# Recognizing a helical surface on Terriglobus Dps

A protein surface that mixes charged and nonpolar groups poses a problem of compensation: a partner must cover the nonpolar parts while replacing the water it strips from the polar ones. The site studied here, on the DNA starvation/stationary phase protection protein Dps from Terriglobus, was such a surface, formed by helices and their adjoining loops.

Target sequence: MAKAEAKAQPKSRMYKNRVALADDVKQKVVDVMNVTLGAALDMYSQAKYAHWNVKGINFYQLHLVFDATAKVIFKQIDPIAERITQLGGVAAGTVRQSAEGSPIPPYKTSAVAGLEHLNALADALGTYCKELREASDKIDEIGDGPTSDFYNQLIVDAEEELYFLESHLEAGDVQ

Starting minibinder, 77 residues: MTKEERIKELKEQIKLNENFKRPYVERIARLAEMLEENKDNPDRRAELIERIEQVTDIFNDLIEILEKTKKELEELQ

Predicted structure:
Amino acid sequence: MAKAEAKAQPKSRMYKNRVALADDVKQKVVDVMNVTLGAALDMYSQAKYAHWNVKGINFYQLHLVFDATAKVIFKQIDPIAERITQLGGVAAGTVRQSAEGSPIPPYKTSAVAGLEHLNALADALGTYCKELREASDKIDEIGDGPTSDFYNQLIVDAEEELYFLESHLEAGDVQ
Amino acid sequence: MTKEERIKELKEQIKLNENFKRPYVERIARLAEMLEENKDNPDRRAELIERIEQVTDIFNDLIEILEKTKKELEELQ
């Protein structure tokens, strides 16, 4: 199954500020973080899609679970965007920017039943968690330790949510 | 839908929802552990408490649905 390729985002416009990092470090970190922002927006919309569209014998329970997933991701969006602007960047958070920049593959809109949506959303969330870890590592290599540390909480929360979704898959398989 | 088809559907729903209890128990326990890990971070604690309340509400809904489904099955049998 082919992984969707994100199109390269243009470099962010940068504003001068007193944060004690070199200008090229700020630029590189902001550009990495804008990929994360696009991924978070995309992940949120995929969770809402699953929330709206799930059907099947226990759809109501999964309807609520998927909304809970969406809320976890939604709470990550503003902190990501605000850190981008604190570093002097422009948070590239429109729907079209997210669609072009997100590394998450398109949602499998053929999903109907709860297990199909659980699998599709777990796949998407796994890719999001991978993006967070890769972004954190890149930012540390670039030289912005505090921003790399900022990612740690995002990673923990997203991975805990992934575990929660996967626990439902395991429960559905155990008969 | 025939009576026999409804009974089969109810049994499947009960089995799946009984299995779905475990994820919620485990999630609440994990969130409680995270709350204990963050004693000195009020904003984080408020977020975790909100998550615990949300997951608990979903769990209570699961239990209510399960009880209603079991009662309907008893009435058909």

All structures and binding outcomes described here came from computation, and none was measured. Each mutant was made from, and compared with, the best design up to that point, called the baseline. Substitutions always refer to the binder.

In the starting model, the binder's first helix ran from the target's Asn58 loop, past His168 and Phe164, to an acidic patch formed by Asp157, Glu160 and Glu161. Its second helix reached the same patch and also lay against the target helix bearing Gln61, Leu64 and Ala68.

## The first helix and the Asn58 loop

Once p.Gln13Gly was introduced, the design was predicted to bind neither more tightly nor more weakly, and the baseline stood. Gln13, on the first helix, had only grazed target Ile57, and glycine only grazed Asn58. Some contacts shifted elsewhere, including the loss of the hydrogen bond from binder Asn17 to target Asn58, but the deleted side chain itself apparently contributed little.

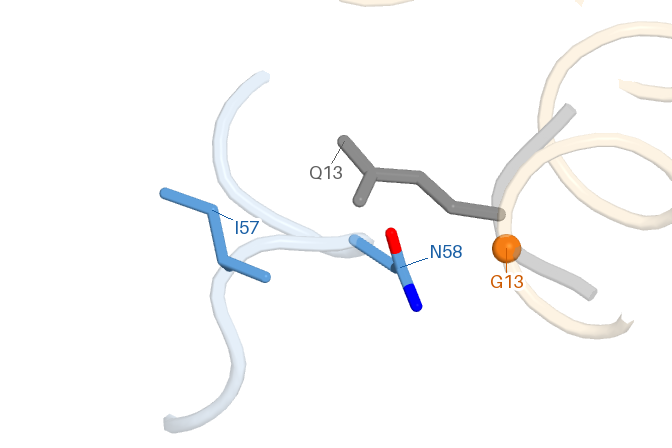
The p.Gln13Gly site beside target Ile57 and Asn58, with the old side chain in gray, the new residue in orange and the target's residues in blue. Throughout, dashed lines are the polar contacts of just the one model drawn; the description keeps to bonds found in a majority of the models.

When p.Glu12Arg, p.Phe20Asn, p.Pro23Leu and p.Tyr24Phe were introduced together, predicted binding was weakened, and the set was discarded. Glu12 had been peripheral, but the other three lay around target His168: Phe20 also touched Leu62 and Ala171, Pro23 touched Ser167 and Ala171, and Tyr24 hydrogen-bonded to Gln61 and His168. Losing a ring at 20 and a hydroxyl at 24 could have undermined this cluster. The mutant could not be placed reliably on the target, however, and no single substitution could be blamed.

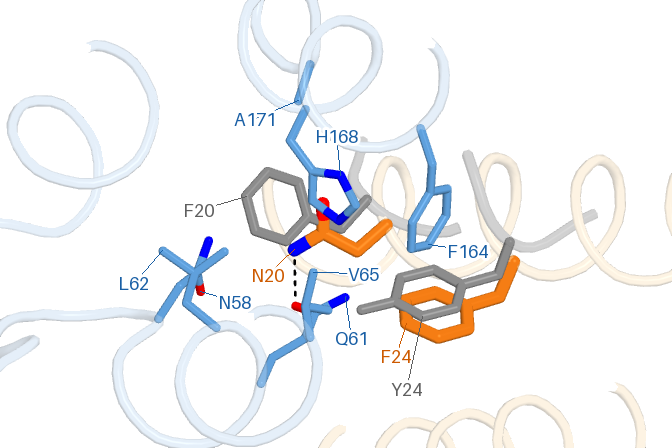
The p.Tyr24Phe and p.Phe20Asn sites with target Gln61, Leu62, Phe164 and His168.

The model suggested that p.Phe20Met left affinity about where it was, so phenylalanine stayed. Methionine kept the contact with target His168 but gave up those with Leu62 and Ala171. A flexible, nonpolar side chain seemed an adequate stand-in for the ring.

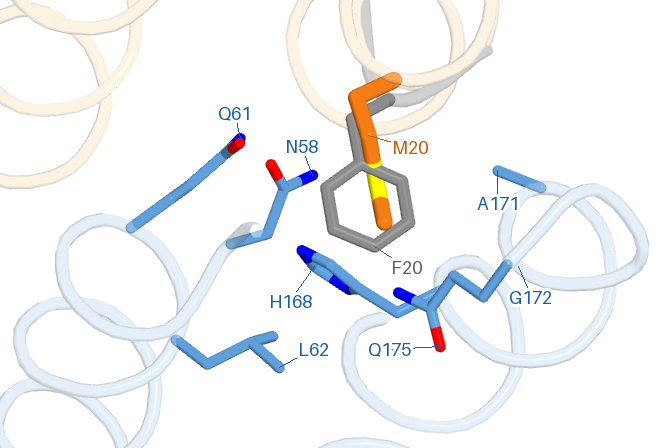
The p.Phe20Met site among target Leu62, His168 and Ala171.

With p.Leu16Thr in place, expected binding was about the same, and the baseline was kept. Leu16 had rested against target Asn58, which the shorter threonine scarcely reached. Farther away, binder Arg51 exchanged target Asp157 for Glu161 as its salt-bridge partner. The leucine's contact with the loop appeared dispensable.

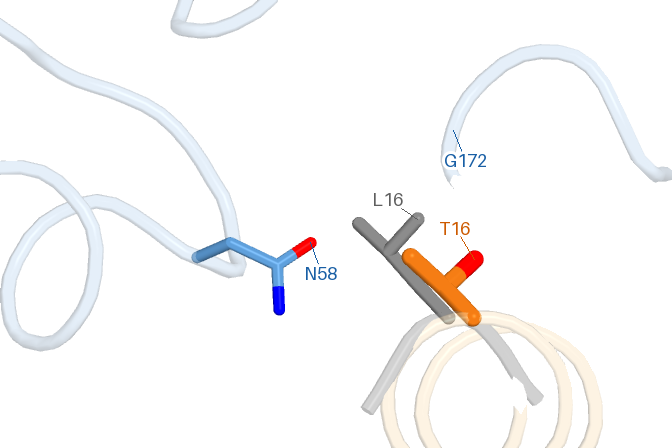
The p.Leu16Thr site near target Asn58 and Gly172.

## The second helix

Introducing p.Ile65Ser left predicted binding essentially unchanged, and it was not adopted. Ile65 had brushed target Tyr60 and Gln61, while serine brushed only Gln61. A nonpolar side chain so lightly engaged probably had little buried surface to lose.

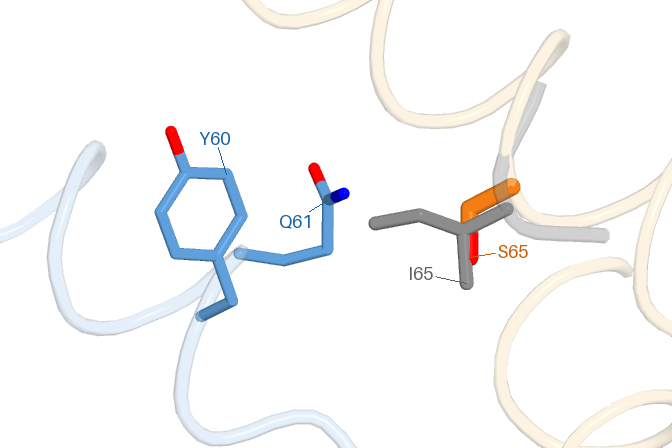
The p.Ile65Ser site beside target Tyr60 and Gln61.

The model suggested that p.Arg51Phe left affinity lower than before, and arginine was retained. Arg51 had lain against target Asp157 and formed a salt bridge with it. Phenylalanine offered the carboxylate neither a charge nor a hydrogen-bond donor, a plausible reason for the loss, although no trustworthy arrangement of the complex emerged to test it.

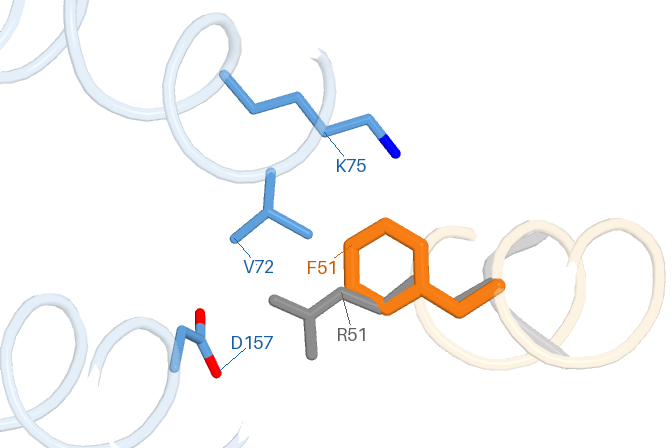
The p.Arg51Phe site with target Val72, Lys75 and Asp157.

## The surface around His168 and Phe164

Once p.Phe20Trp was introduced, the design became a tighter binder in the prediction, and it took over as the baseline. Phe20 had touched target Leu62, His168 and Ala171. Tryptophan kept Leu62 and His168, extended to Asn58 and Gln61, and hydrogen-bonded to the backbone of His168. The indole's broader face and its NH donor, which phenylalanine and methionine both lack, probably outweighed the packing lost at binder Leu16 and Pro23.

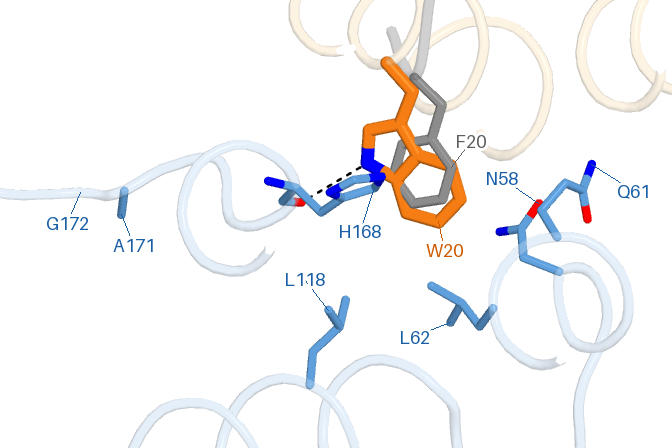
The p.Phe20Trp site among target Asn58, Gln61, Leu62 and His168.

When p.Leu16Lys, p.Pro23Glu, p.Tyr24Lys and p.Gln54Leu were introduced into this baseline, predicted binding was greatly weakened, and none was kept. Pro23 had packed against target Phe164 and Ser167, and Tyr24 against Phe164 and His168. Leu16 had barely met Asn58, and Gln54 had rested on Ala68. Placing charges against the aromatic patch may have cost both packing and hydration, but the binding mode was too uncertain to show this, and the four effects could not be separated.

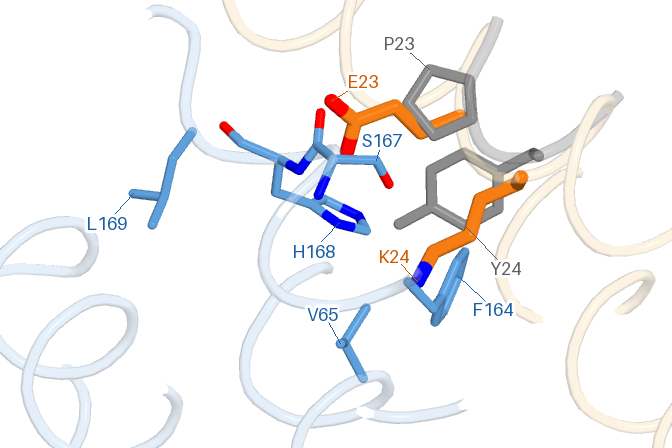
The p.Tyr24Lys and p.Pro23Glu sites, overlaid on the baseline's pose, with target Phe164, Ser167 and His168.

## The acidic patch and its borders

The model suggested that p.Arg27Lys left affinity far higher than before, and this mutant became the baseline. Like the arginine, the first-helix lysine formed salt bridges with target Glu160 and Glu161 and packed against Phe164. Elsewhere, binder Asn19 gained a hydrogen bond to the backbone of target Ala171, while binder Arg44 and Asp61 gained packing on target Gln153 and Leu64, respectively. The slimmer cation may have let the helices settle better, but the contacts did not account for so large a gain.

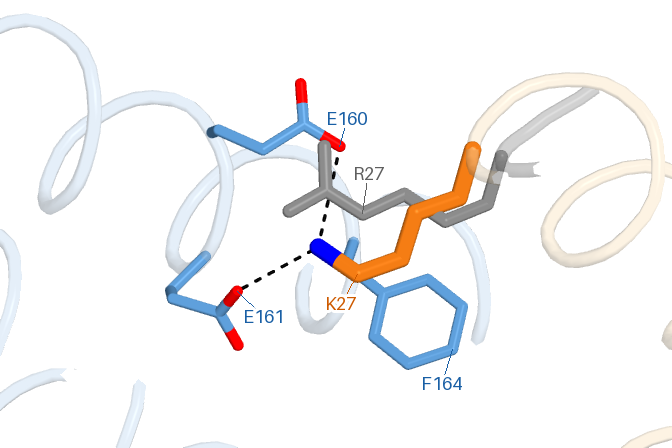
The p.Arg27Lys site with target Glu160, Glu161 and Phe164.

Once p.Gln54Asp was introduced, the binder was computed to be neither tighter nor weaker, so glutamine remained. This second-helix position traded packing on target Ala68 for a salt bridge with Lys71. Ion pairs near solvent often yield little more than they cost in hydration, which may explain the even exchange.

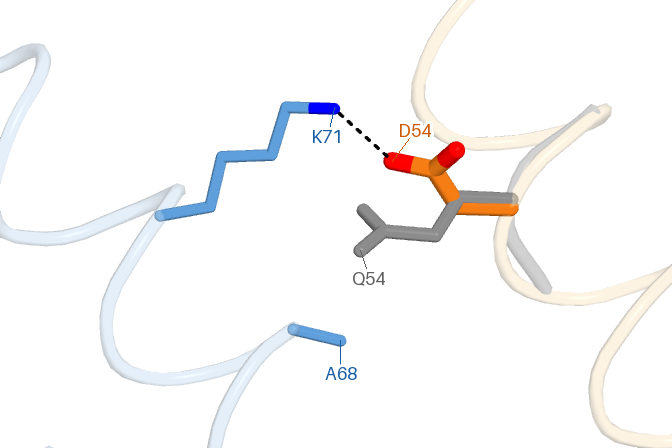
The p.Gln54Asp site near target Ala68 and Lys71.

When p.Arg51Asp was introduced, modelled binding was weakened, and the baseline held. By this stage Arg51 packed on target Val72 and paired with both Asp157 and Glu161. Aspartate made no lasting contact with the target. It was probably too short to reach the valine, and its charge matched that of the patch it faced.

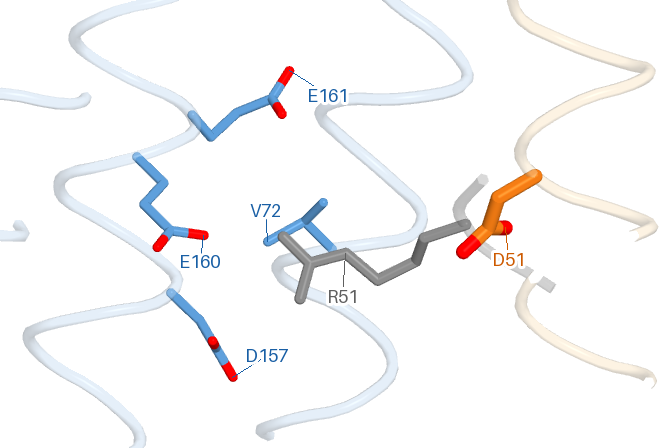
The p.Arg51Asp site with target Val72, Asp157, Glu160 and Glu161.

The model suggested that p.Glu26Ile lowered affinity, and it was set aside. Both side chains, on the first helix, made only glancing contact with target Tyr163, so the contacts did not explain the decline. An exposed, beta-branched residue may simply have suited the helix less well than glutamate.

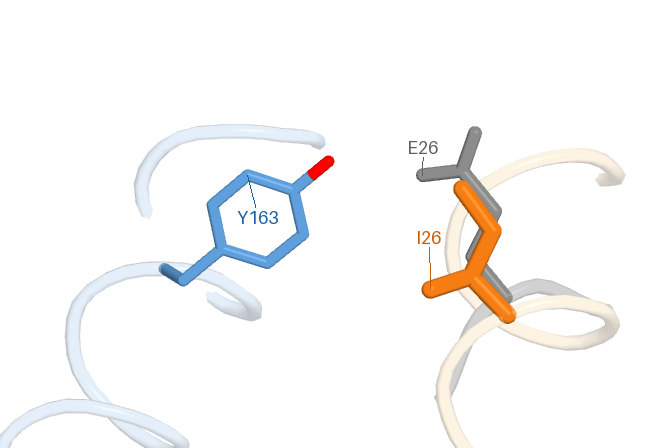
The p.Glu26Ile site beside target Tyr163.

Once p.Asn17Tyr, p.Met34Arg, p.Arg51Trp and p.Asp61Thr were introduced together, the design became a tighter predicted binder, and all four were carried forward. Tyr17 preserved the hydrogen bond to target Asn58 and added packing on Asn58 and Gln61. Arg34 formed salt bridges with target Asp157 and Glu160, where methionine had hardly reached the surface. Trp51 surrendered the arginine's salt bridges but lay across target Val72, Asp157 and Glu160. Thr61 kept the contact with target Leu64 and added Tyr60.

The contrast with p.Arg51Phe was instructive. Here an aromatic residue arrived at 51 along with a new cation at 34, which may have taken over the pairing with the acidic patch. Tryptophan also differs from phenylalanine in size and polarity, and the baseline had changed, so no one substitution could be given the credit.

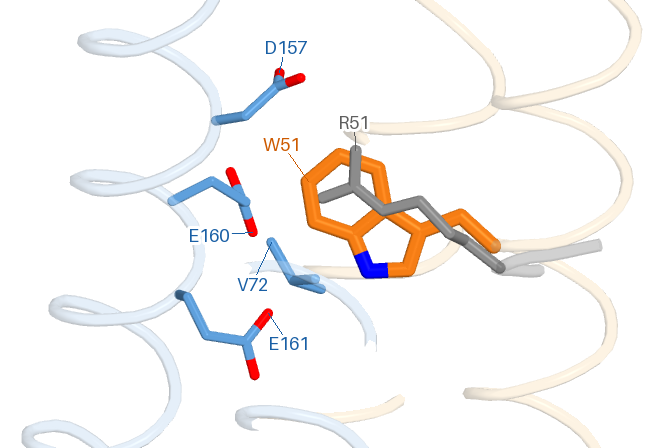
The p.Arg51Trp site with target Val72, Asp157, Glu160 and Glu161.

## From His168 to the ends of the interface

When p.Tyr24Thr was introduced into the new baseline, predicted binding was weakened, and tyrosine stayed. Tyr24 had hydrogen-bonded to target Gln61 and His168 while packing on Phe164 and His168. Threonine made neither bond and only skimmed the two rings. A hydroxyl alone was evidently insufficient without the ring that supplied reach and packing. Both earlier mutants lacking this tyrosine had also fared worse, though amid other changes.

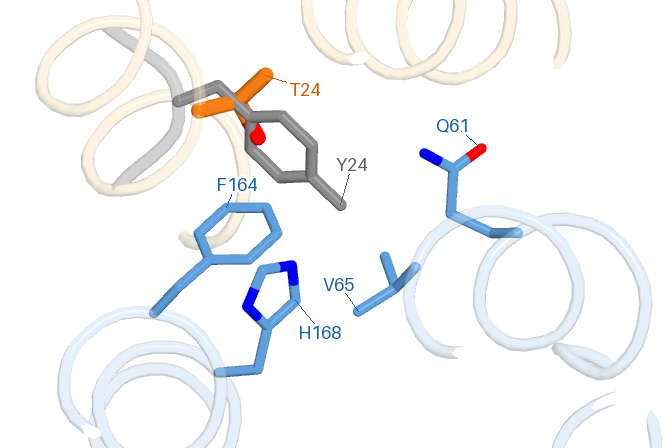
The p.Tyr24Thr site among target Gln61, Val65, Phe164 and His168.

The model suggested that p.Glu12Asp left affinity where it was, and the baseline was unchanged. Glu12, early in the first helix, had only just reached the target's terminal Gln175. The shorter aspartate made no steady contact, so little appeared to be at stake.

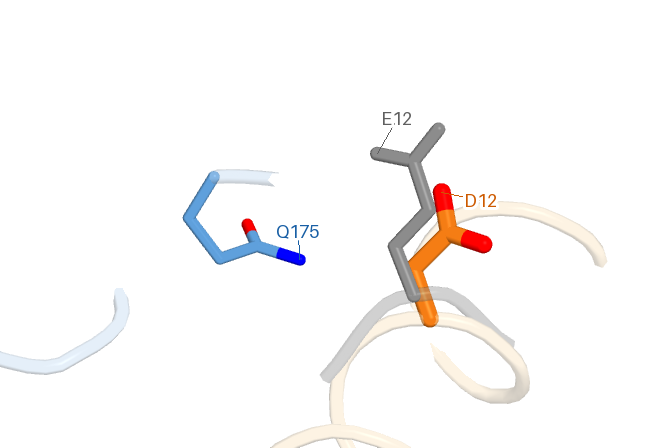
The p.Glu12Asp site near target Gln175.

With p.Glu9Pro introduced, the design was expected to bind about as tightly as before, and the substitution was not kept. Glu9 had packed on target Ile57, which proline merely brushed. Proline usually disturbs a helix, but any disturbance at this edge of the interface seemed to matter little.

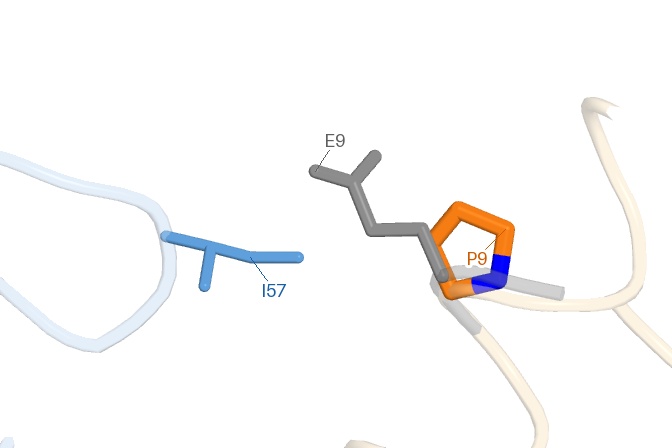
The p.Glu9Pro site beside target Ile57.

When p.Arg44Ser was introduced, computed binding was weakened, and arginine was retained. From the second helix, Arg44 had packed on target Gln153 and formed a salt bridge with Asp157. Serine held neither, and binder Lys27 and Trp51 also lost their packing on target Glu160. The long cation probably helped secure this end of the interface.

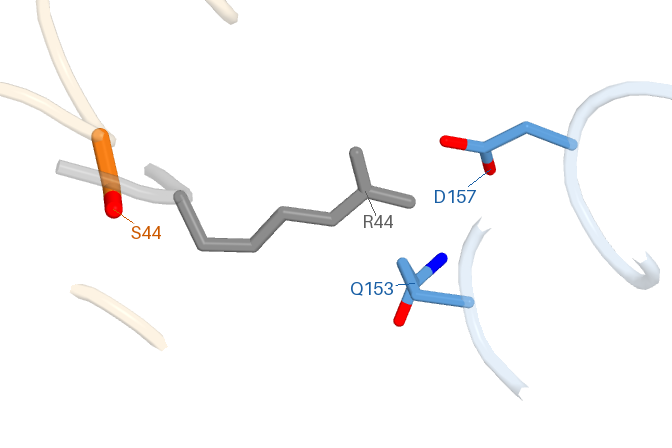
The p.Arg44Ser site with target Gln153 and Asp157.

## The whole interface

The best design combined p.Asn17Tyr, p.Phe20Trp, p.Arg27Lys, p.Met34Arg, p.Arg51Trp and p.Asp61Thr. It was predicted to bind far better than the starting design, with a confidently modelled interface.

Final sequence: MTKEERIKELKEQIKLYENWKRPYVEKIARLAERLEENKDNPDRRAELIEWIEQVTDIFNTLIEILEKTKKELEELQ

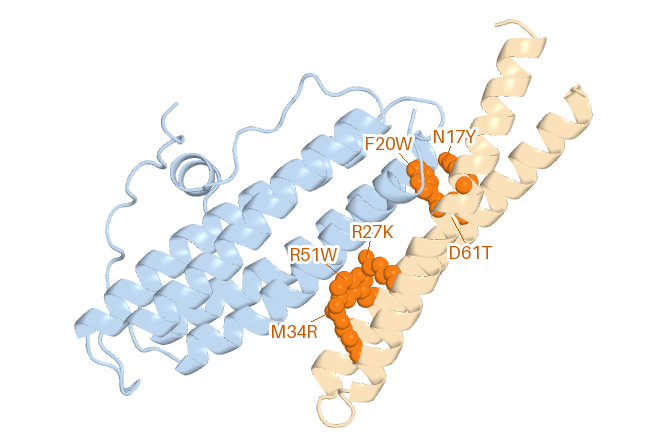
The final complex, with the target in pale blue, the binder in pale orange and the side chains that differ from the start as orange spheres.

The predictions favored large aromatic residues able to hydrogen-bond around target His168, namely tryptophan at binder position 20 and tyrosine at 24. At the acidic patch they favored long cations: lysine over arginine at 27, and arginine at 44. Arg34 and Trp51 at that patch, with Tyr17 and Thr61 near the target's Asn58 and Tyr60, were supported only as a group.

Binder positions 9, 12, 13, 16, 54 and 65 tolerated the single substitutions tried. The predictions disfavored shortening the side chains at 24 or 44, placing isoleucine at 26, and replacing Arg51 with aspartate or with phenylalanine alone. Overall, they favored a binder that covered the target's His168 and Phe164 with rings and kept positive charge facing its carboxylates.